Q: What surface does this minibinder cover on its target, an alpha/beta hydrolase from a Chloroflexota bacterium?

The target: MLTDTSEITLVTEAKVAAKHWTPASENGAPRNAPLLLVSDESENSQWSRFADDASGSGDVYAVWDVSPYTLVQTIWAIGEPASVVAHGKNAGDIALLAAKMAKGAVRALALVDYGLDEGDSPPFDNTICPLVLIRGRQSEIADHQQVVSARSALGAKCKLVELENCGNRAAEACPQDFAATVDWFLRAESD

The starting binder: NLTEEDEEKDEKAVEEFIDLLKELKESGASIKKGKQLKIKFSQIKDPKVKEKVAEKLFKVLESLL

The two are predicted to dock like this:
Amino acid sequence: MLTDTSEITLVTEAKVAAKHWTPASENGAPRNAPLLLVSDESENSQWSRFADDASGSGDVYAVWDVSPYTLVQTIWAIGEPASVVAHGKNAGDIALLAAKMAKGAVRALALVDYGLDEGDSPPFDNTICPLVLIRGRQSEIADHQQVVSARSALGAKCKLVELENCGNRAAEACPQDFAATVDWFLRAESD
Amino acid sequence: NLTEEDEEKDEKAVEEFIDLLKELKESGASIKKGKQLKIKFSQIKDPKVKEKVAEKLFKVLESLL
Repeated sequence: MLTDTSEITLVTEAKVAAKHWTPASENGAPRNAPLLLVSDESENSQWSRFADDASGSGDVYAVWDVSPYTLVQTIWAIGEPASVVAHGKNAGDIALLAAKMAKGAVRALALVDYGLDEGDSPPFDNTICPLVLIRGRQSEIADHQQVVSARSALGAKCKLVELENCGNRAAEACPQDFAATVDWFLRAESD
Repeated sequence: NLTEEDEEKDEKAVEEFIDLLKELKESGASIKKGKQLKIKFSQIKDPKVKEKVAEKLFKVLESLL
């Protein structure tokens, strides 16, 4: 896999910093839709092992310092609908807002360590794309109750997966199990 | 340095950009519309015009929430 530090130029000519994993050339095999990784953390370091694996089947972009507005424009610049994996409450809110803002741009959304306290709400209470919540069972970032509260607020179509023997930041802590979960989710929604 | 020809091209590009924004508000923000917006934005020469048009895009996207 080739990884590249790059900039994505938006409609407005603003730039979004990105790390891009391109798949190796393959003879005639279809590629998966682009996968876009968003995190509350400024360096996106949690994704490297997951992205190395995931990019065997399609382009993977990790981006940072995005808002809902720049995330939509990032997907537009990539040029096709993307699946989004967002880690943390803030990145999850950004991804949910982007999905509402630009219907069809976000094919599917995986929210990792996205938890709500009782009485809190996501930025909206319905989704327009397939959605999964993922947590490691030992995660201290978003505990079981907080993620169950998030699932309840997001609605009946939202799946919940908890990974055994997995702590914070599942893509980093449990890259194989996390990758299998994301692949399972994306394949189920493409049918 | 902007010519009269540049100003006329800017006016046309802005008009087309605004038409795309109206379609985006009516039918949603699709990938195709986003790509078309990028092309039309790049055709604008005057940076002050670009700044005003960028603000219009922001407000339209905000209105979709």

A: Its three helices cover a largely nonpolar patch, running from the target's Val11, Thr12 and Glu13 across the helix bearing Tyr69 and Trp76 to Leu97 and Met101. All structures and outcomes here are computed predictions, untested by experiment.

Q: The starting binder is the first parent, the design to beat. What do S30W, L37V and L57Y do to it?

A: They make a much poorer predicted binder. In the parent, Leu37 and Leu57 both lie against the target's Val11 and Trp76, while Ser30 grazes Trp76. The variant cannot be placed reliably, so its contacts are unknown. Crowding by the new rings is one possibility.

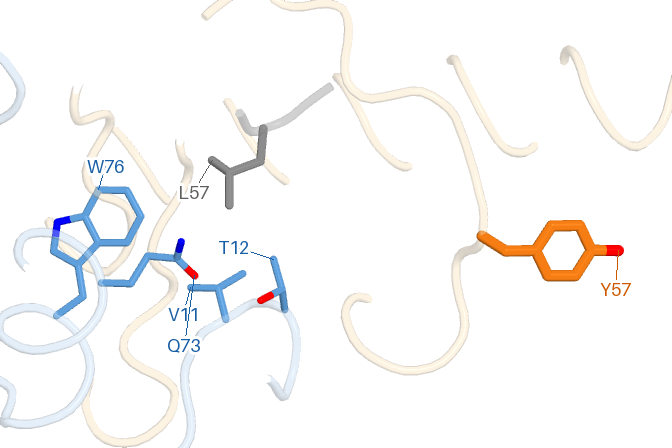
L57Y laid onto the parent's pose near Val11 and Trp76, with the old side chain gray, the new one orange and target residues blue. Only one of the repeated predictions is pictured each time, with dashes for its possible hydrogen bonds; only those that persist from model to model count as bonds in the text.

Q: What about K35F with F41H?

A: That pair is predicted to be very damaging. Lys35 rests on the target's Gly79, whereas Phe35 only brushes Trp76. His41 keeps Phe41's contacts with target residues Val11 to Glu13 and adds a hydrogen bond to Val11's backbone. A more polar ring may suit that spot less well, though either edit could be responsible.

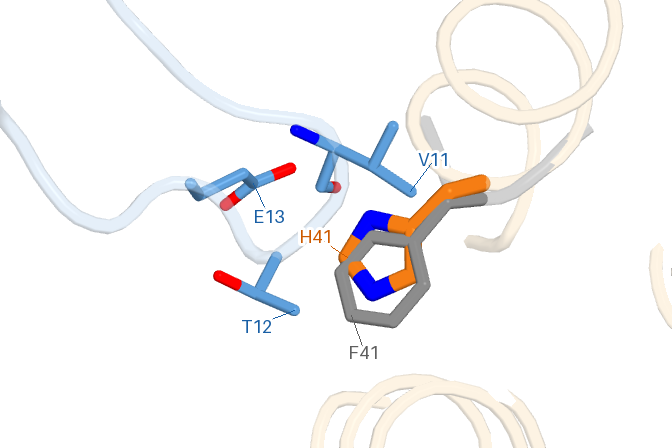
F41H beside the target's Val11, Thr12 and Glu13.

Q: And F41I, A54V and F58I?

A: The result is a poorer predicted binder. Ile41 reaches only the target's Val11, Val54 touches Thr12 as alanine does, and Ile58 keeps little of Phe58's contact with Tyr69. The flat rings probably cover this surface better than branched side chains.

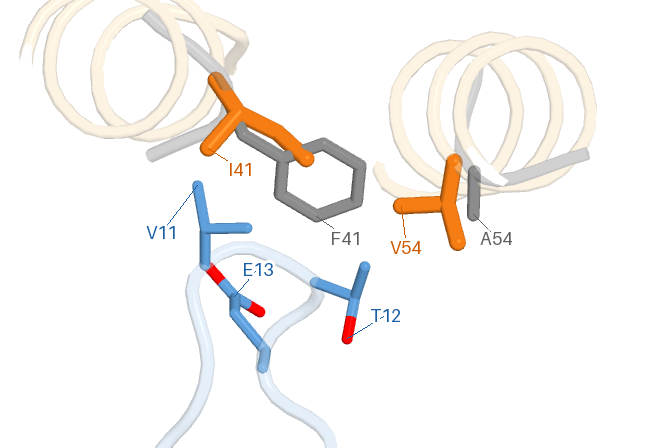
F41I and A54V by the target's Val11, Thr12 and Glu13.

Q: How does the trial of L24F, K35I and L65A go?

A: It is predicted to be damaging. Phe24 still meets the target's Trp76, but Ile35 hardly reaches Gly79. Ala65 retains the backbone hydrogen bond to the target's Lys100 and contact with Met101 while losing Leu97, so reduced nonpolar coverage may contribute.

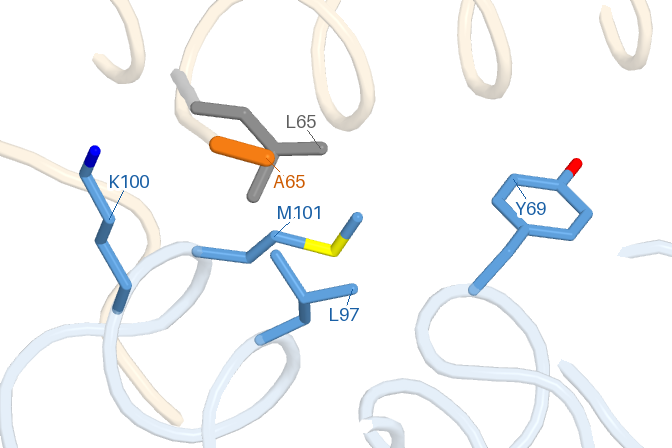
L65A near the target's Leu97, Lys100 and Met101.

Q: What happens with K38I, K50Q and L65H?

A: This variant is a far poorer predicted binder, with no dependable placement. In the parent, Lys38 hydrogen-bonds to the backbone of the target's Thr9, Lys50 forms a salt bridge with Glu13, and Leu65 covers Leu97 and Met101. Isoleucine's side chain cannot donate that bond, glutamine lacks the charge, and histidine is more polar than leucine. Any of these could matter.

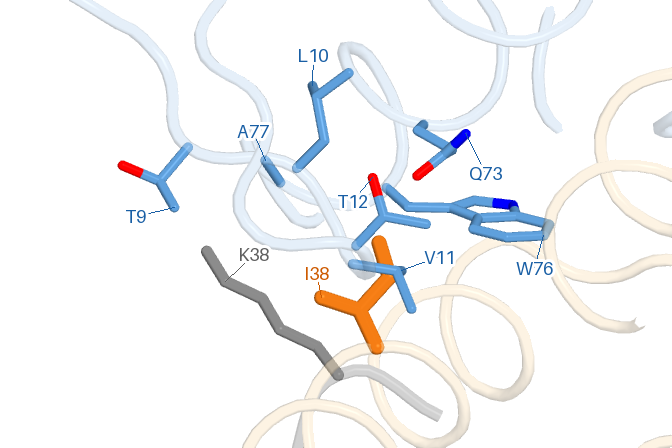
K38I laid onto the parent's pose, near the target's Thr9 and Val11.

Q: What about L37A and V49L?

A: They give a better predicted binder, which becomes the parent. Ala37 only skims the target's Val11 and Trp76, where leucine sits firmly, and neither residue at binder position 49 makes steady target contact. The binder's Ala29 gains backbone hydrogen bonds to Trp76 and Met101, although some contacts with the target's Thr9 and Val11 disappear. A smaller residue 37 may let the binder's loop settle closer, but the edits are not separated.

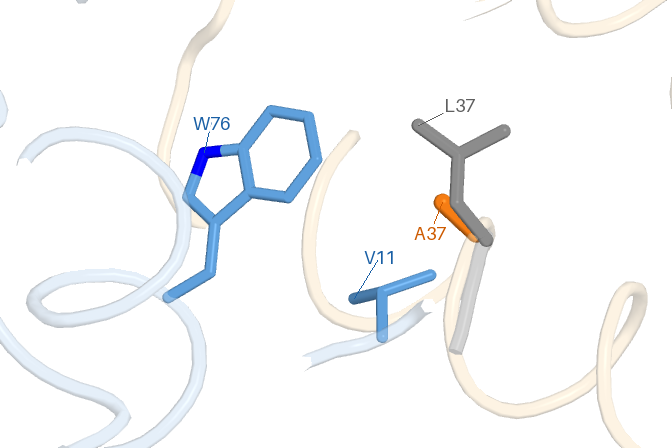
L37A beside the target's Val11 and Trp76.

Q: On that parent, what do A37F and L64I do?

A: Together they are predicted to be damaging. Phe37 touches more of the target, covering Val11, Thr12 and Trp76, but the binder's Lys35 loses Gly79, and Ile64 has only faint contact with Met101. Bulk at 37 may push neighbouring contacts apart.

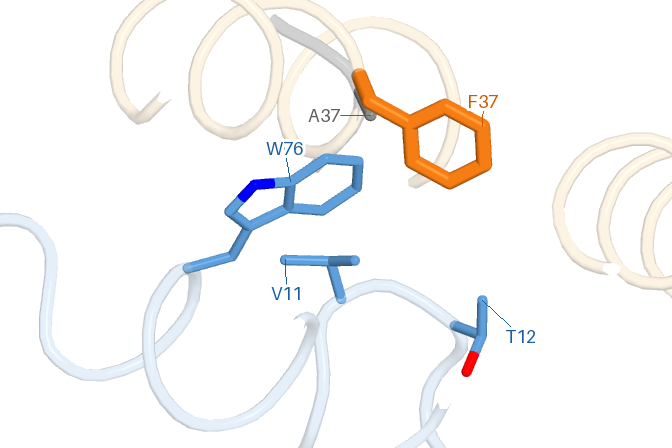
A37F by the target's Val11, Thr12 and Trp76.

Q: And K35S with L65V?

A: These are predicted to be tolerated, with no clear gain, so the parent stays. Ser35 gives up the target's Gly79. Val65 loses Tyr69 and the hydrogen bond to Lys100 but still covers Leu97 and Met101, which may be that position's more useful job.

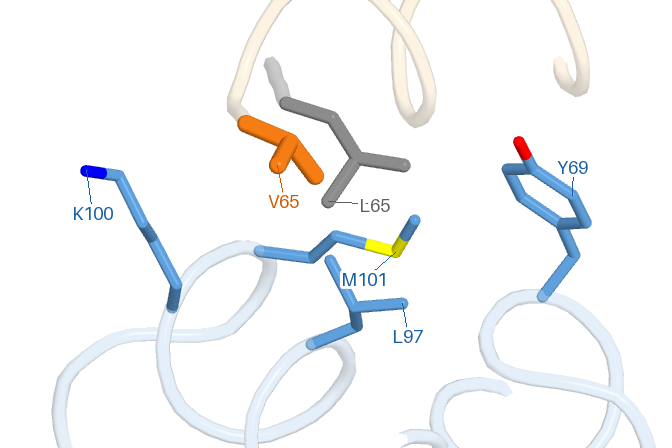
L65V near the target's Leu97, Lys100 and Met101.

Q: How do A37L and L61I fare?

A: They yield a poorer predicted binder. Leu37 again lies against the target's Val11 and Trp76, and Ile61 adds Trp76 and Met101 to the existing Tyr69 contact. Yet the binder's Ala29 loses its backbone hydrogen bonds. That fits a preference for a small residue 37, though L61I may share the blame.

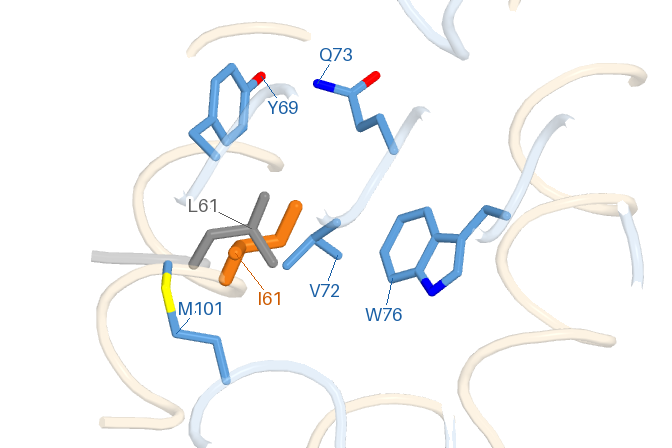
L61I among the target's Tyr69, Trp76 and Met101.

Q: What about K38R, A54V and L61Y?

A: The combination is predicted to be severely damaging. The parent's Lys38, Ala54 and Leu61 touch the target's Val11, Thr12 and Tyr69, respectively. Every replacement is larger, which suggests crowding, but there is no trustworthy pose to confirm it.

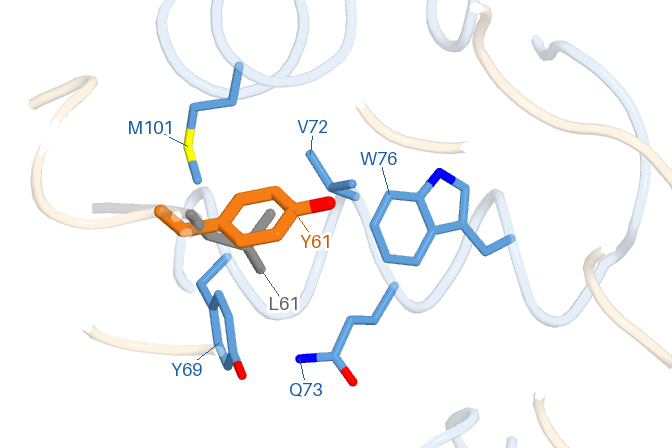
L61Y with the target's Tyr69, Trp76 and Met101.

Q: What comes of A29G, K32E and F58Y?

A: This trial is predicted to be advantageous, and all three edits pass into the parent. Tyr58 keeps the ring contact with the target's Tyr69, and its hydroxyl allows a hydrogen bond to Gln73. Gly29 sheds alanine's other contacts but keeps the backbone bond to Trp76, while the binder's Gly28 gains one to the backbone of the target's Lys103. Position 32 makes no steady target contact either way. The new bonds plausibly help, but no edit can be credited alone.

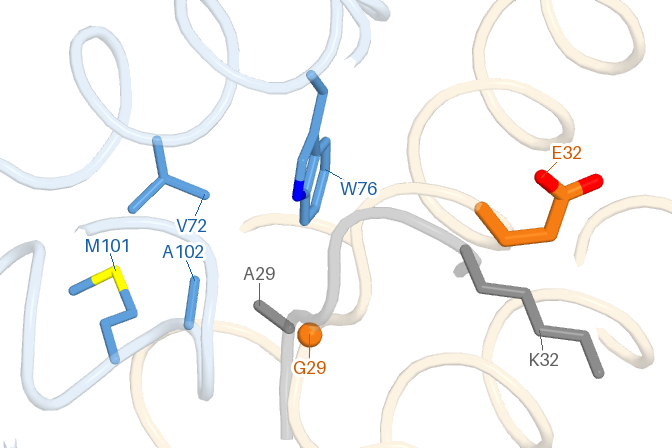
A29G and K32E, shown with the target's Trp76, Met101 and Ala102.

Q: And G34Y with Y58Q?

A: A much poorer predicted binder results. Where glycine hardly touches the target, Tyr34 contacts Val11, Gln73, Trp76 and Ala77, with hydrogen bonds too. However, Gln58 loses the bond to Gln73 and most contact with Tyr69, and the binder's Gly29 loses its bond to Trp76. The added ring may disturb the fit, the removed one may be missed, or both.

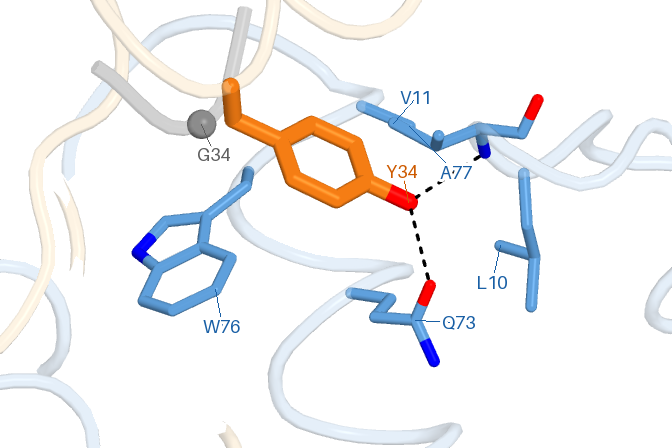
G34Y among the target's Val11, Gln73, Trp76 and Ala77.

Q: What do F17M and G29M do?

A: They are predicted to be highly damaging. Met17 loses Phe17's contact with the target's Val11. Met29 lies against Trp76, Met101 and Ala102, but the backbone hydrogen bonds from binder positions 28 and 29 vanish. A long side chain may hold this loop too far out.

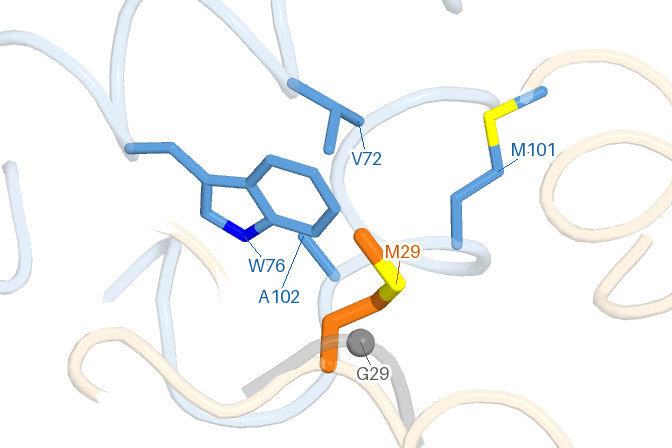
G29M near the target's Trp76, Met101 and Ala102.

Q: How about S30T and K52I?

A: The variant is about as good a predicted binder as the parent, which is retained. Thr30, like serine, just grazes the target's Trp76 and Lys103, and binder position 52 has no steady target contact before or after.

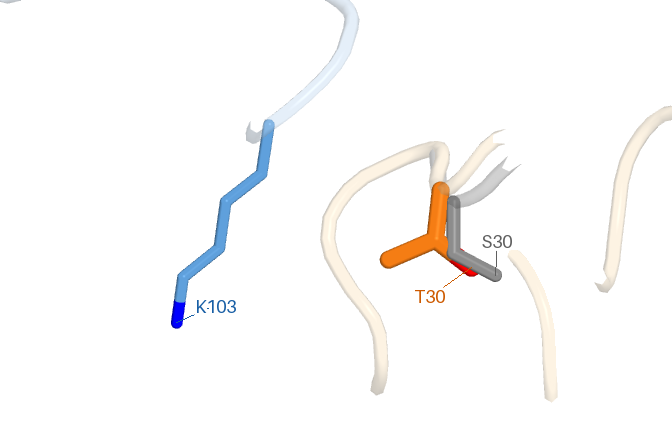
S30T beside the target's Lys103.

Q: And I31K with F41L?

A: That makes a far poorer predicted binder, with no reliable pose. The parent's Ile31 nestles among the target's Ile75, Trp76, Gly79, Glu80, Pro81 and Ala105, where burying a charge is probably costly. Leu41 also removes the ring spanning the target's Val11 to Glu13, so the cause is not isolated.

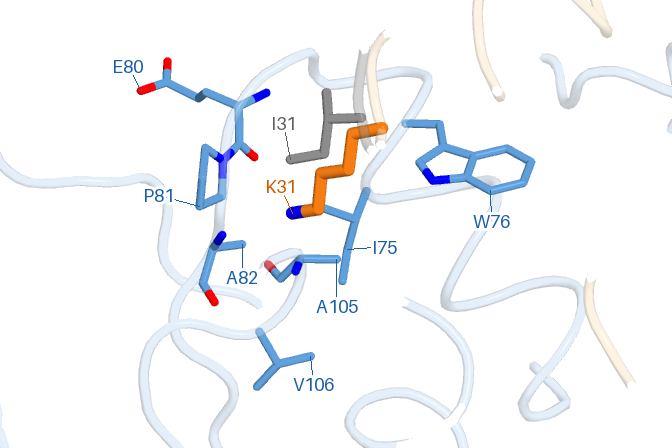
I31K laid onto the parent's pose, near the target's Ile75, Trp76, Pro81 and Ala105.

Q: Which design comes out best overall?

A: The one carrying A29G, K32E, L37A, V49L and F58Y. It is a better predicted binder than the start, with a confidently modelled interface.

Its sequence: NLTEEDEEKDEKAVEEFIDLLKELKESGGSIEKGKQAKIKFSQIKDPKLKEKVAEKLYKVLESLL

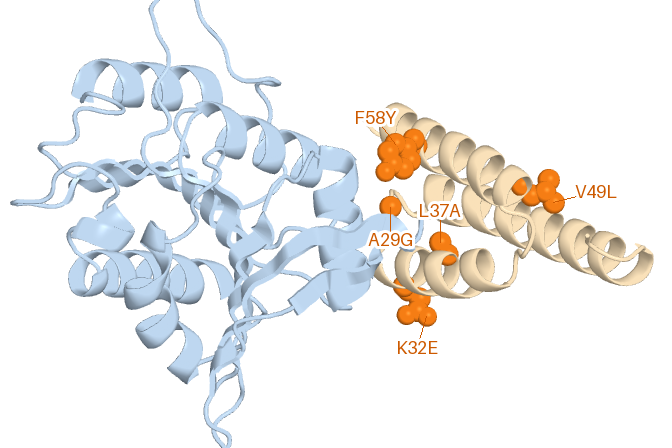
The final complex, with the target pale blue, the binder pale orange and side chains that differ from the start as orange spheres.

Q: So what does this target want from a binder?

A: Since the edits come in groups, each preference is an inference. The predictions favor nonpolar coverage: the binder's Ile31 in the pocket beside the target's Trp76, Leu24, Leu57 and Leu61 around that tryptophan, and leucine or valine at 65 against the target's Leu97 and Met101. They favor phenylalanine at binder positions 17 and 41 over Val11, and tyrosine at 58 to meet Tyr69 and Gln73. The binder's Lys38 and Lys50 supply polar links to the target's Thr9 and Glu13.

They also favor small residues at binder positions 29, 34 and 37, apparently so the loop backbone can hydrogen-bond to the target. They argue against bulk there, a charge at 31, and losing the rings at 17, 41 or 58.